# Tuning an antibody against a bacterial iron-sulfur subunit

The target, a bacterial ubiquinol-cytochrome c reductase iron-sulfur subunit or one domain of it: MHSVTFLQDQQVYIVRLPEGFYAVSAVCTHLGCITQWKPDADMIACPCHGSKFHPDGTKIEGPAPRPLPHFAISLTADGELLVDKLQIIKASQVLKA

The starting antibody Fv: VH: EVQLLESGGGLVQPGGSLRLSCAASGFTLNYFYMSWVRQAPGKGLEWVSAITPDGDETYYADSVKGRFTISRDNSKNTLYLQMNSLRAEDTAVYYCAKHSRKNSYWGQGTLVTVSS VL: DIQMTQSPSSLSASVGDRVTITCRASQSVIDDLNWYQQKPGKAPKLLIYAAKNLQSGVPSRFSGSGSGTDFTLTISSLQPEDFATYYCQQIYDYKSLTFGQGTKVEIK

Computed backbone of the complex, before any changes:
């Protein structure tokens, strides 16, 4: 069970799991269109050419050549989530919280 | 421990070429945006170039476009800057930098002097 | 490119003074703004990341504030070791990681 929050200004999805968080790029790997979270279908959909992804960024279908990357995520001293779009991490990594 | 070690600086005449290297240790280079930043004597920091973690995209400041080429060899954990058609205004200490929102890290720099 | 303008370019202050340095971006960088300290002959050292977060090992007299286009670095009580040049850098536009021109802090 998971919940997805779109951080519009940062173009990132924060995915909450029972065991913690991960951050997934909202930028489609095909041509860079901004994807949309579709909660009813439990998927991330690109409006430009029809690429579709699971919440973990793995591809369901469409022309995108790669999964959506995961970004490094950490907690600040104030307890806020900090996403680092300059560091790509393995999709299996979860910030435990 | 994280270390970035630049090399390849030196004295070169205008129009000449140099290749800078930056050897990374203590982390795997291929997870990070990497950049070169330079500082002319007595001047401020100037971003020069950056490269994506997988090397798919490269970016350059206008002052160096067409003359400098950033590259990486992830198997050697090393970043490069090929500098061609060097000019006197390229004289600077060149830093290799790992950019991160939380743990940005810089090498100690290598001096490039372009002089007749 | 996003232009970063620091103010002042230099300042002189006494030990114990409160020092304020500002950085203005030509367009919003949200909170993707770093502050660095550089002493002569040394590589820059990260002080503040994500506009307001203190890097580990940095004294608590340093603080950062702001978002969008206007950012401030504050040294609440200037110490002799704080003589340095300070730079802001935006990392919002990762295709052009531009710096401010720097602020030199000199001890009176």
């Amino acid at each position: 069970m998971h919940s997805v929050t779109f951080l519009q200004d940062q173009q990132v999805y924060i995915v909450r799991l029972p065991e913690g968080f991960y951050a997934v790029s909202a930028v489609c790997t095909h041509l860079g269109c901004i994807t949309q979270w579709k909660p009813d279908a439990d998927m991330i959909a690109c409006p430009c050419h029809g690429s579709k992804f699971h919440p973990d960024g793995t591809k369901i279908e469409g022309p995108a050549p790669r999964p959506l990357p995961h970004f490094a995520i950490s907690l600040t001293a104030d307890g806020e989530l900090l996403v680092d779009k300059l560091q790509i991490i393995k999709a299996s990594q979860v910030l435990k919280a | 421990e994280v270390q970035l070690l630049e090399s390849g600086g030196g004295l070169v005449q205008p129009g000449g070429s140099l290749r800078l290297s930056c050897a990374a240790s203590g982390f795997t280079l291929n997870y990070f945006y990497m950049s070169w930043v330079r500082q002319a004597p007595g001047k401020g920091l100037e971003w020069v170039s950056a490269i994506t973690p997988d090397g798919d995209e490269t970016y350059y400041a206008d002052s160096v476009k067409g003359r400098f080429t950033i590259s990486r060899d992830n198997s050697k954990n090393t970043l490069y800057l090929q500098m061609n058609s060097l000019r006197a205004e390229d004289t600077a200490v060149y830093y290799c930098a790992k950019h991160s929102r939380k743990n940005s890290y810089w090498g100690q720099g290598t001096l490039v002097t372009v002089s007749s | 490119d996003i232009q970063m303008t620091q103010s002042p370019s230099s300042l002189s202050a006494s030990v114990g003074d409160r020092v304020t340095i500002t950085c203005r971006a030509s367009q919003s960088v949200i909170d993707d703004l770093n502050w660095y300290q550089q002493k002569p002959g040394k590589a820059p050292k990260l002080l503040i990341y994500a506009a307001k977060n203190l890097q580990s090992g940095v004294p608590s007299r340093f603080s950062g504030s702001g978002s969008g286009t206007d950012f401030t670095l504050t040294i609440s009580s200037l110490q002799p070791e704080d003589f340095a040049t300070y730079y802001c850098q935006q990392i919002y536009d990762y295709k052009s990681l531009t710096f401010g021109q720097g602020t030199k802090v000199e001890i009176k």

The site centres on target residues 82 to 88, a strand running into a loop. Aliphatic L82, L86 and I88 lie among acidic D84 and polar Q87, while D9, D78 and E80 add negative charge. Numbering is sequential along each chain, and residues marked heavy or light belong to the antibody. All structures and binding changes are computed, not measured.

## Heavy F32Y, heavy K102D and light A50I

Heavy F32 rests against target Q87, heavy K102 grazes target S74, L75, L82 and D84, and light A50 grazes target L82. Do these swaps make a better or a worse binder?

A worse one is predicted, with no reliable pose. An aspartate near target D84 may be repelled, though any of the swaps could be responsible.

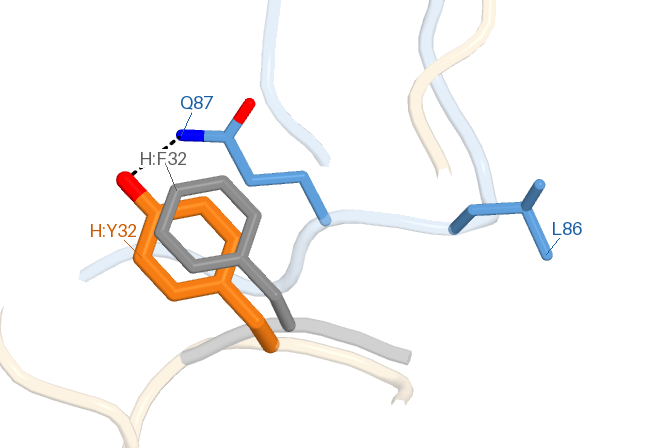
Heavy F32Y beside target L86 and Q87, with the old side chain gray, the new one orange and target residues blue. Here and below, any dashes link polar atoms that lie close in one sampled model; the text follows the consensus of the predictions, so the two can differ.

## Heavy F32H and Y33W

Heavy F32 touches target Q87, while heavy Y33 lies against target L86 and hydrogen-bonds to it backbone to backbone. What do these swaps do to the strength of the complex?

Nothing notable is predicted, so the starting design stays. Both new rings keep the old contacts, suggesting some latitude among aromatics.

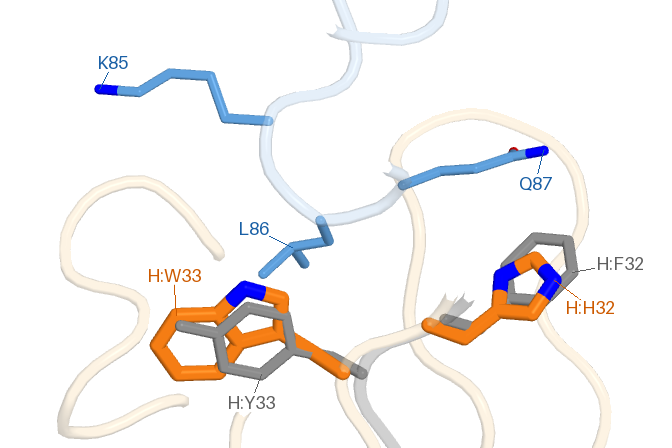
Heavy Y33W and F32H with target K85, L86 and Q87.

## Heavy F32N and light Y94L

Heavy F32 meets target Q87, and light Y94, in CDR-L3, meets target L86. Would discarding this candidate mean missing a better binder?

Yes; it is predicted to bind better and becomes the running best. Light L94 keeps the L86 contact, plausibly a good aliphatic match, while heavy N32 only brushes target L86 and Q87. Elsewhere, heavy D54 gains a salt bridge with target R66 and contact with P69, and heavy S100 loses its hydrogen bond to target D84.

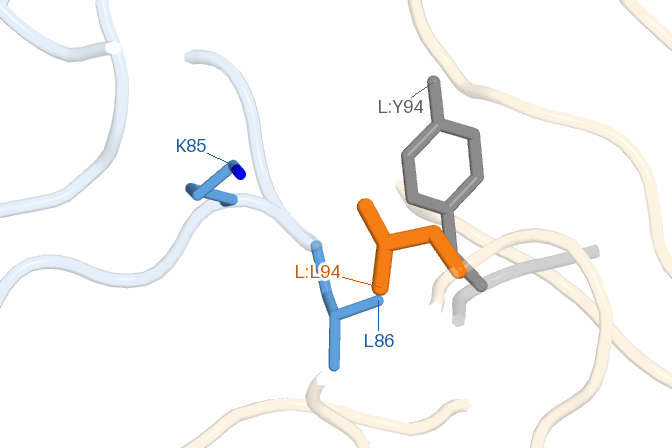
Light Y94L with target K85 and L86.

## Heavy D54N, heavy S100Q and light K52V

Heavy D54 pairs with target R66 and touches P69, heavy S100 skims target D84 and L86, and light K52 forms salt bridges with target D78 and E80. Might this candidate bind more poorly?

Yes, far poorer binding is expected, and no dependable pose emerges. Removing the charges behind both sets of salt bridges is a likely cause.

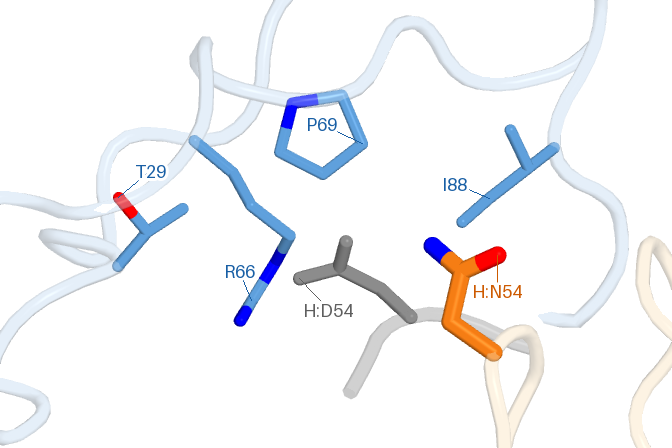
Heavy D54N with target T29, R66, P69 and I88.

## Heavy Y33S and S100K

Heavy Y33, in CDR-H1, holds target L86 by backbone bonding and packing, while heavy S100 lightly touches target D84 and L86. What is the binding outcome?

A large predicted reduction, with the pose uncertain. Serine gives up the ring's packing surface, and lysine may be too long here despite the nearby acid.

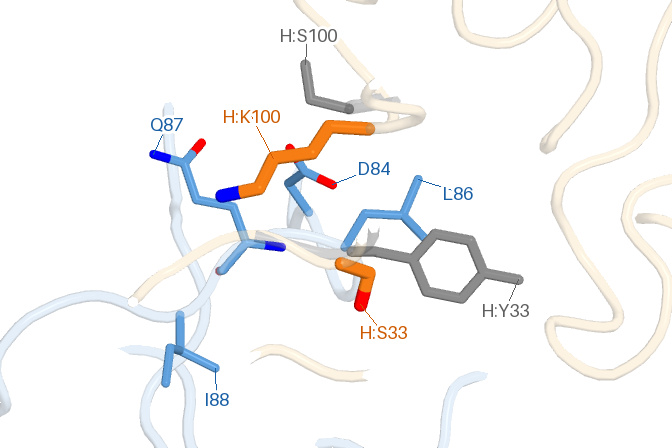
Heavy Y33S and S100K laid onto the earlier design's pose, with target D84, L86, Q87 and I88.

## Heavy Y31H and light K52P

Heavy Y31 contacts target I88 and bonds to its backbone, and light K52 pairs with target D78 and E80. Is this candidate a better or a worse binder?

Worse, by prediction, and it cannot be placed reliably. Proline cannot form the lysine's salt bridges and may distort CDR-L2, though the histidine could also contribute.

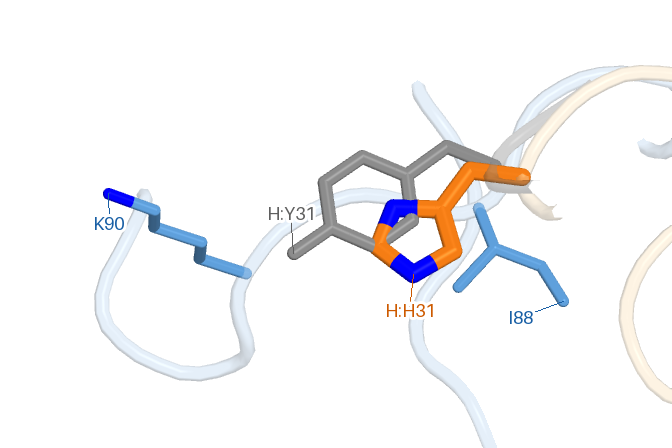
Heavy Y31H with target I88 and K90.

## Heavy E57D and S104P

Neither heavy E57, in CDR-H2, nor heavy S104, in CDR-H3, touches the target consistently. How does the strength of the complex respond?

It is predicted to rise, and both swaps join the running best. The new residues also lack steady contacts, but heavy S100 regains its hydrogen bond to target D84. Proline may stiffen CDR-H3 helpfully, although neither swap is tested alone.

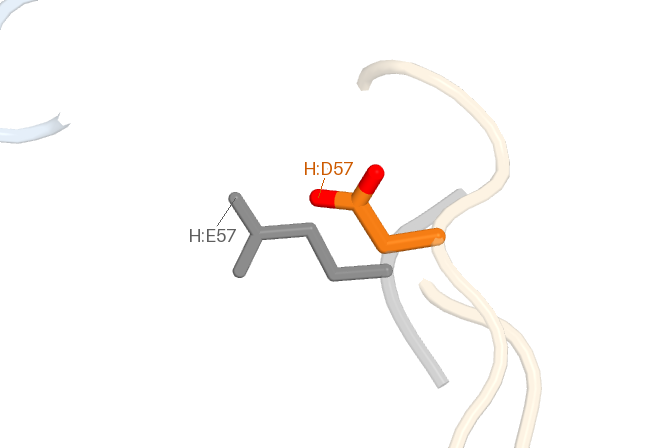
Heavy E57D, with no target residue close enough to draw.

## Heavy P53R and D54L

Heavy P53 sits against target I88, while heavy D54 touches target R66, P69 and I88 and forms a salt bridge with R66. Would skipping this candidate mean missing a better binder?

No; predicted binding falls sharply, without a trustworthy pose. Trading an acid for leucine and adding a positive charge near target R66 probably suits this patch poorly.

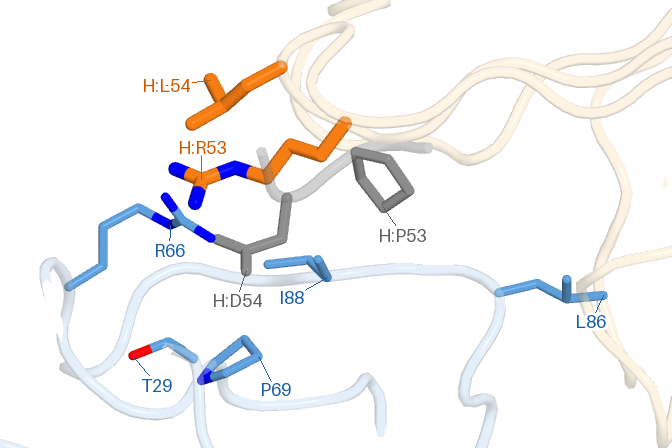
Heavy P53R and D54L with target T29, R66, P69, L86 and I88.

## Heavy N32F, G55Y and S100Q

Heavy N32 brushes target L86 and Q87, heavy G55 brushes target R66, and heavy S100 hydrogen-bonds to target D84. Should this candidate bind more poorly?

Yes, poorer binding is expected. Heavy F32 again rests on target Q87, heavy Y55 reaches target T29, R66 and P69, and heavy Q100 bonds to Q87 instead of D84. The added contacts may not repay the lost bond or the strain of replacing a loop glycine.

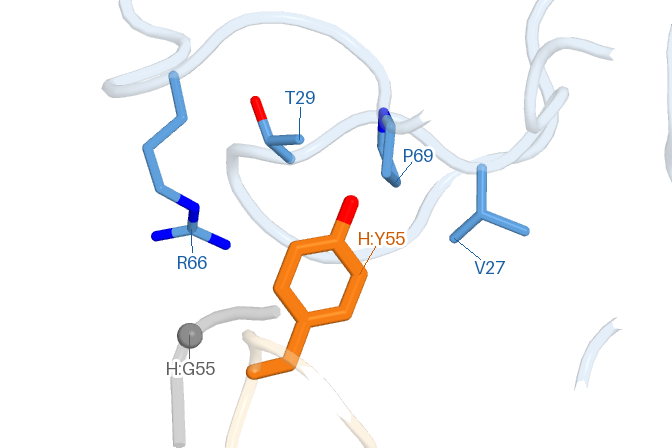
Heavy G55Y with target V27, T29, R66 and P69.

## Heavy S100T and light I91L

Heavy S100 bonds to target D84, and light I91 leans on target L86. What happens to binding?

No meaningful shift is predicted, so the running best stands. Light L91 keeps the L86 contact. Heavy T100 loses the D84 bond, but a new one between heavy N32 and target Q87 may compensate.

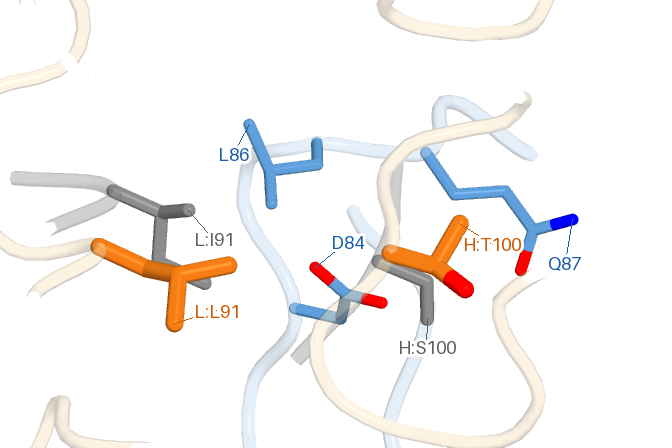
Heavy S100T and light I91L with target D84, L86 and Q87.

## Heavy Y31T and H99Y

Heavy Y31 shares a backbone hydrogen bond with target I88, and heavy H99 just reaches target L86. Do these swaps yield a better or a worse binder?

A far worse one is predicted, with no settled pose. Threonine could in principle keep the backbone bond, so the cause may be altered loop shape or tyrosine crowding near L86.

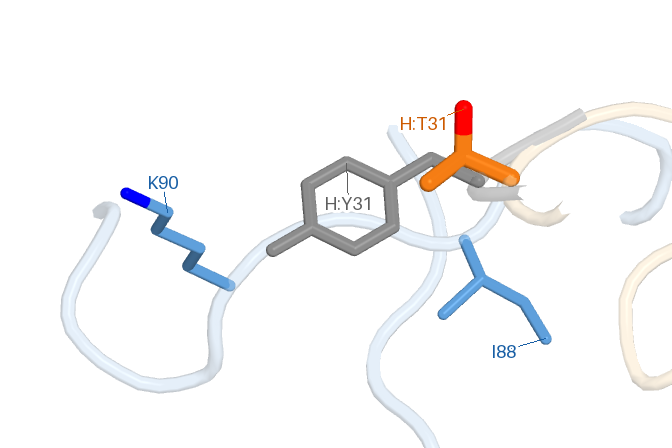
Heavy Y31T with target I88 and K90.

## Heavy H99N and light I91M

Heavy H99 skims target L86, and light I91 presses against it. What do these swaps do to the strength of the complex?

They are predicted to strengthen it, and both carry forward. Heavy N99 and light M91 keep those contacts, while light L94 adds one with target K85. A smaller neighbour and a flexible methionine may fit around L86 more comfortably.

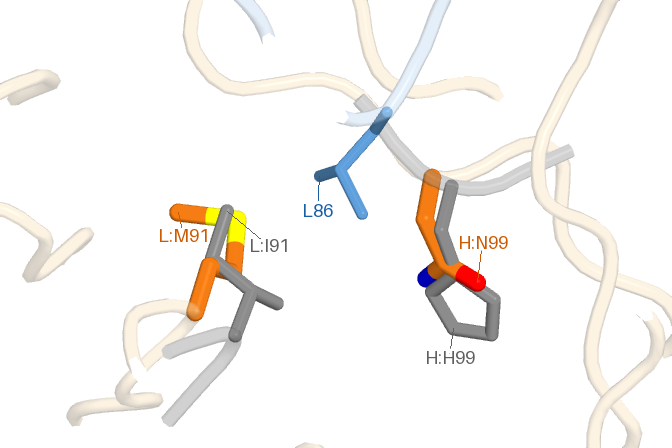
Light I91M and heavy H99N with target L86.

## Heavy Y33I and R101H

Heavy Y33 grips target L86. Heavy R101, in CDR-H3, lies along target L82 and D84, bonds to the V83 backbone, and bonds through its own backbone to D84. Would leaving this candidate out mean missing a better binder?

No; binding is predicted to decline steeply, and the pose is unresolved. Histidine lacks arginine's reach and isoleucine lacks tyrosine's broad face, so both central contacts may suffer.

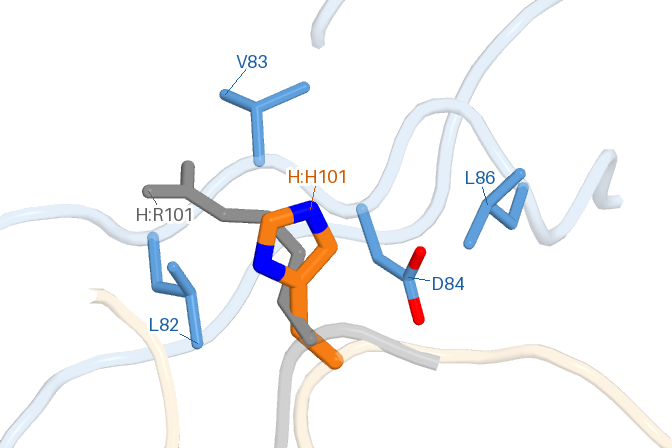
Heavy R101H with target L82, V83, D84 and L86.

## Heavy Y31F and R101W

Heavy Y31 bonds to the target I88 backbone, and heavy R101 engages target L82, V83 and D84. Might this candidate bind more poorly?

Yes, much poorer binding is expected. Heavy F31 keeps its bond, and heavy W101 keeps the L82 and D84 contacts. However, the V83 bond disappears, and light M91 loses touch with target L86. Bulk probably cannot replace arginine's charge and hydrogen bonding.

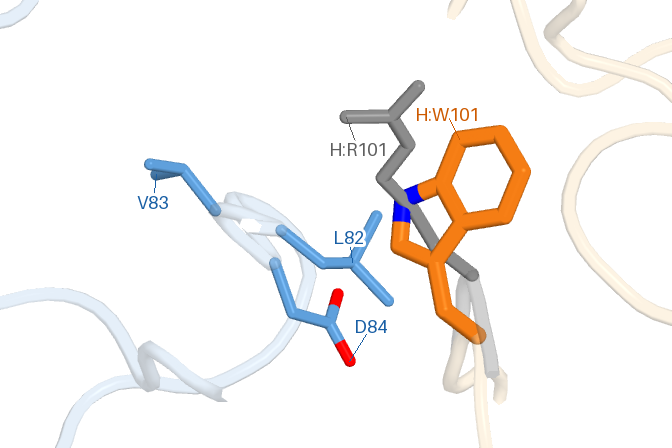
Heavy R101W with target L82, V83 and D84.

## Light I30S, Y92R and S96A

Light I30 rests against target D9, light Y92 grazes it, and light S96 has no steady contact. What is the binding outcome?

A predicted improvement, and all three swaps enter the running best. Light S30 hydrogen-bonds to D9, while light R92 lies against it, forms a salt bridge and bonds to its backbone. Light A96 makes no steady contact, and light L94 lets go of target K85. Giving the acid polar and positive partners likely explains the gain.

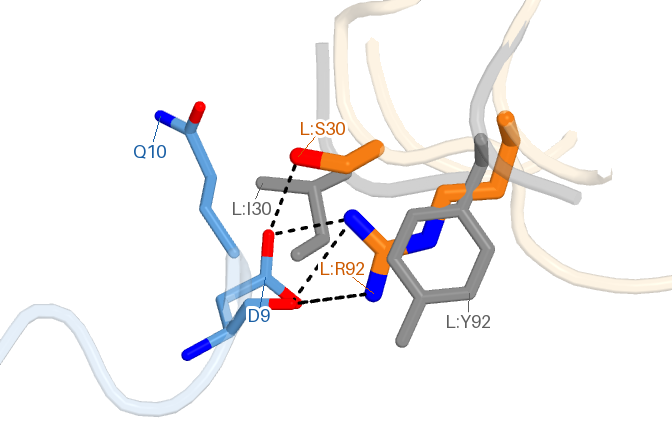
Light Y92R and I30S with target D9 and Q10.

## Heavy Y33V and R101M

Heavy Y33 holds target L86, and heavy R101 spans target L82, V83 and D84. Is the result a better or a worse binder?

A worse one is predicted. Heavy V33 keeps both L86 interactions, and heavy M101 retains target D84 and reaches L86, but loses L82 and V83. Heavy K102 loses its hold on target L75 and L82, and light S30 its bond to target D9. These losses apparently outweigh added packing by heavy Y31 and N32 against target I88 and Q87.

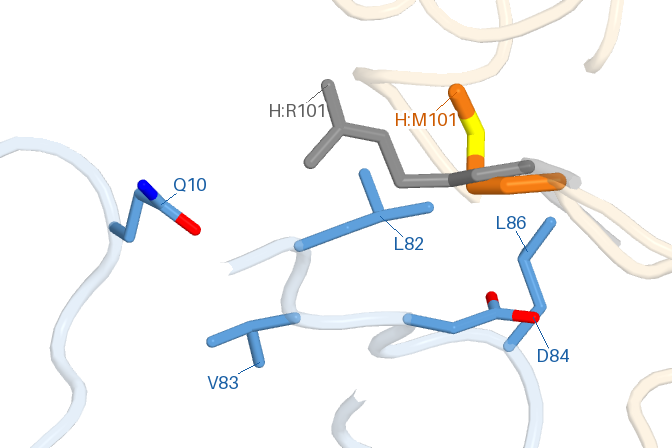
Heavy R101M with target Q10, L82, V83, D84 and L86.

## Heavy Y33P and P53G

Heavy Y33 bonds to the backbone of target L86 and packs against it, while heavy P53 touches target I88. How does the strength of the complex change?

It is predicted to drop greatly, with no credible pose. Proline has no backbone NH to donate, and glycine offers I88 no side chain, so both contacts probably suffer.

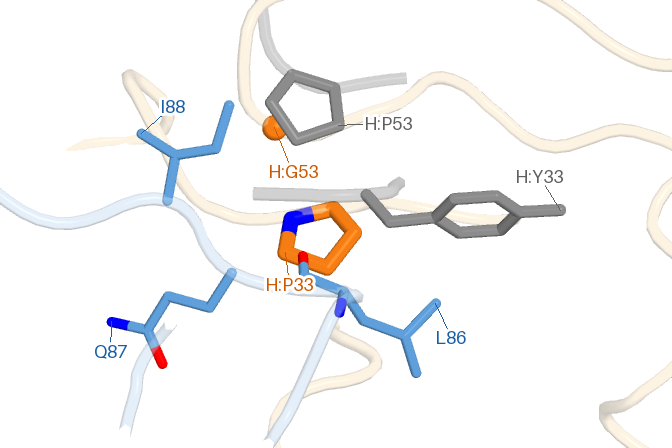
Heavy Y33P and P53G laid onto the earlier design's pose, with target L86, Q87 and I88.

## Heavy D54S and S100T

Heavy D54 now only grazes target I88, and heavy S100 bonds to target D84. Would dropping this candidate mean missing a better binder?

No; predicted binding declines. Heavy S54 still grazes I88, heavy T100 trades the D84 bond for contact with target L86, and heavy N32 bonds to target Q87. Bonds from heavy K102 to the target L75 backbone and from light S30 to target D9 vanish. Threonine appears in an earlier neutral candidate, so it may not be the main cause.

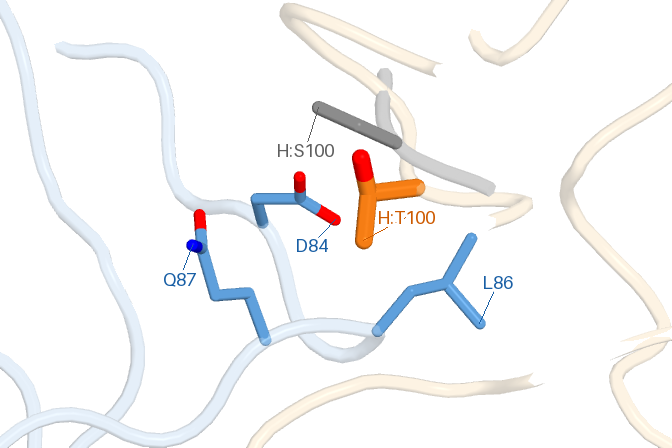
Heavy S100T with target D84, L86 and Q87.

## What this target wants from a binder

The overall best carries heavy F32N, E57D, H99N and S104P with light I30S, I91M, Y92R, Y94L and S96A. It has a confidently modelled interface and is predicted to bind far better than the starting design.

Its sequence: VH: EVQLLESGGGLVQPGGSLRLSCAASGFTLNYNYMSWVRQAPGKGLEWVSAITPDGDDTYYADSVKGRFTISRDNSKNTLYLQMNSLRAEDTAVYYCAKNSRKNPYWGQGTLVTVSS VL: DIQMTQSPSSLSASVGDRVTITCRASQSVSDDLNWYQQKPGKAPKLLIYAAKNLQSGVPSRFSGSGSGTDFTLTISSLQPEDFATYYCQQMRDLKALTFGQGTKVEIK

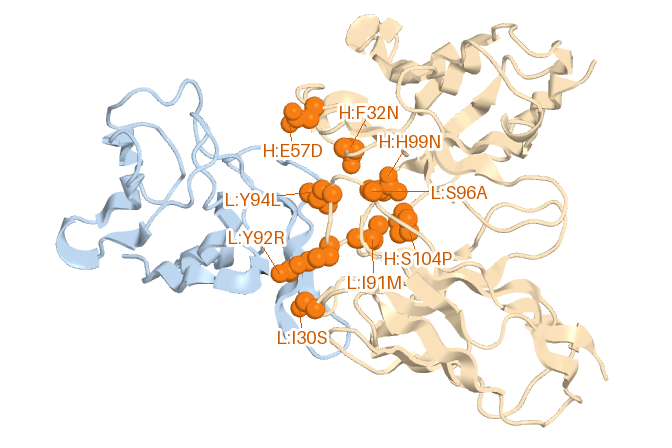
The whole final complex, with the target pale blue, the binder pale orange and side chains that differ from the start as orange spheres.

The predictions favor backbone bonds from heavy Y31 and Y33 to target I88 and L86, with heavy P53 against I88. Around L86 they favor an aromatic at heavy 33, aliphatic side chains at light 91 and 94, and a compact residue at heavy 99.

Along target L82 to D84, they favor arginine at heavy 101, flanked by a small hydroxyl at heavy 100 and lysine at heavy 102. The outlying acids suit positive or polar partners: light K52 for target D78 and E80, and light R92 and S30 for target D9.

They disfavor candidates that replace heavy Y31, P53, D54 or R101, remove the light K52 charge, lose the ring at heavy 33, or put a long side chain at heavy 100. Because the swaps always come in groups, each preference remains an inference.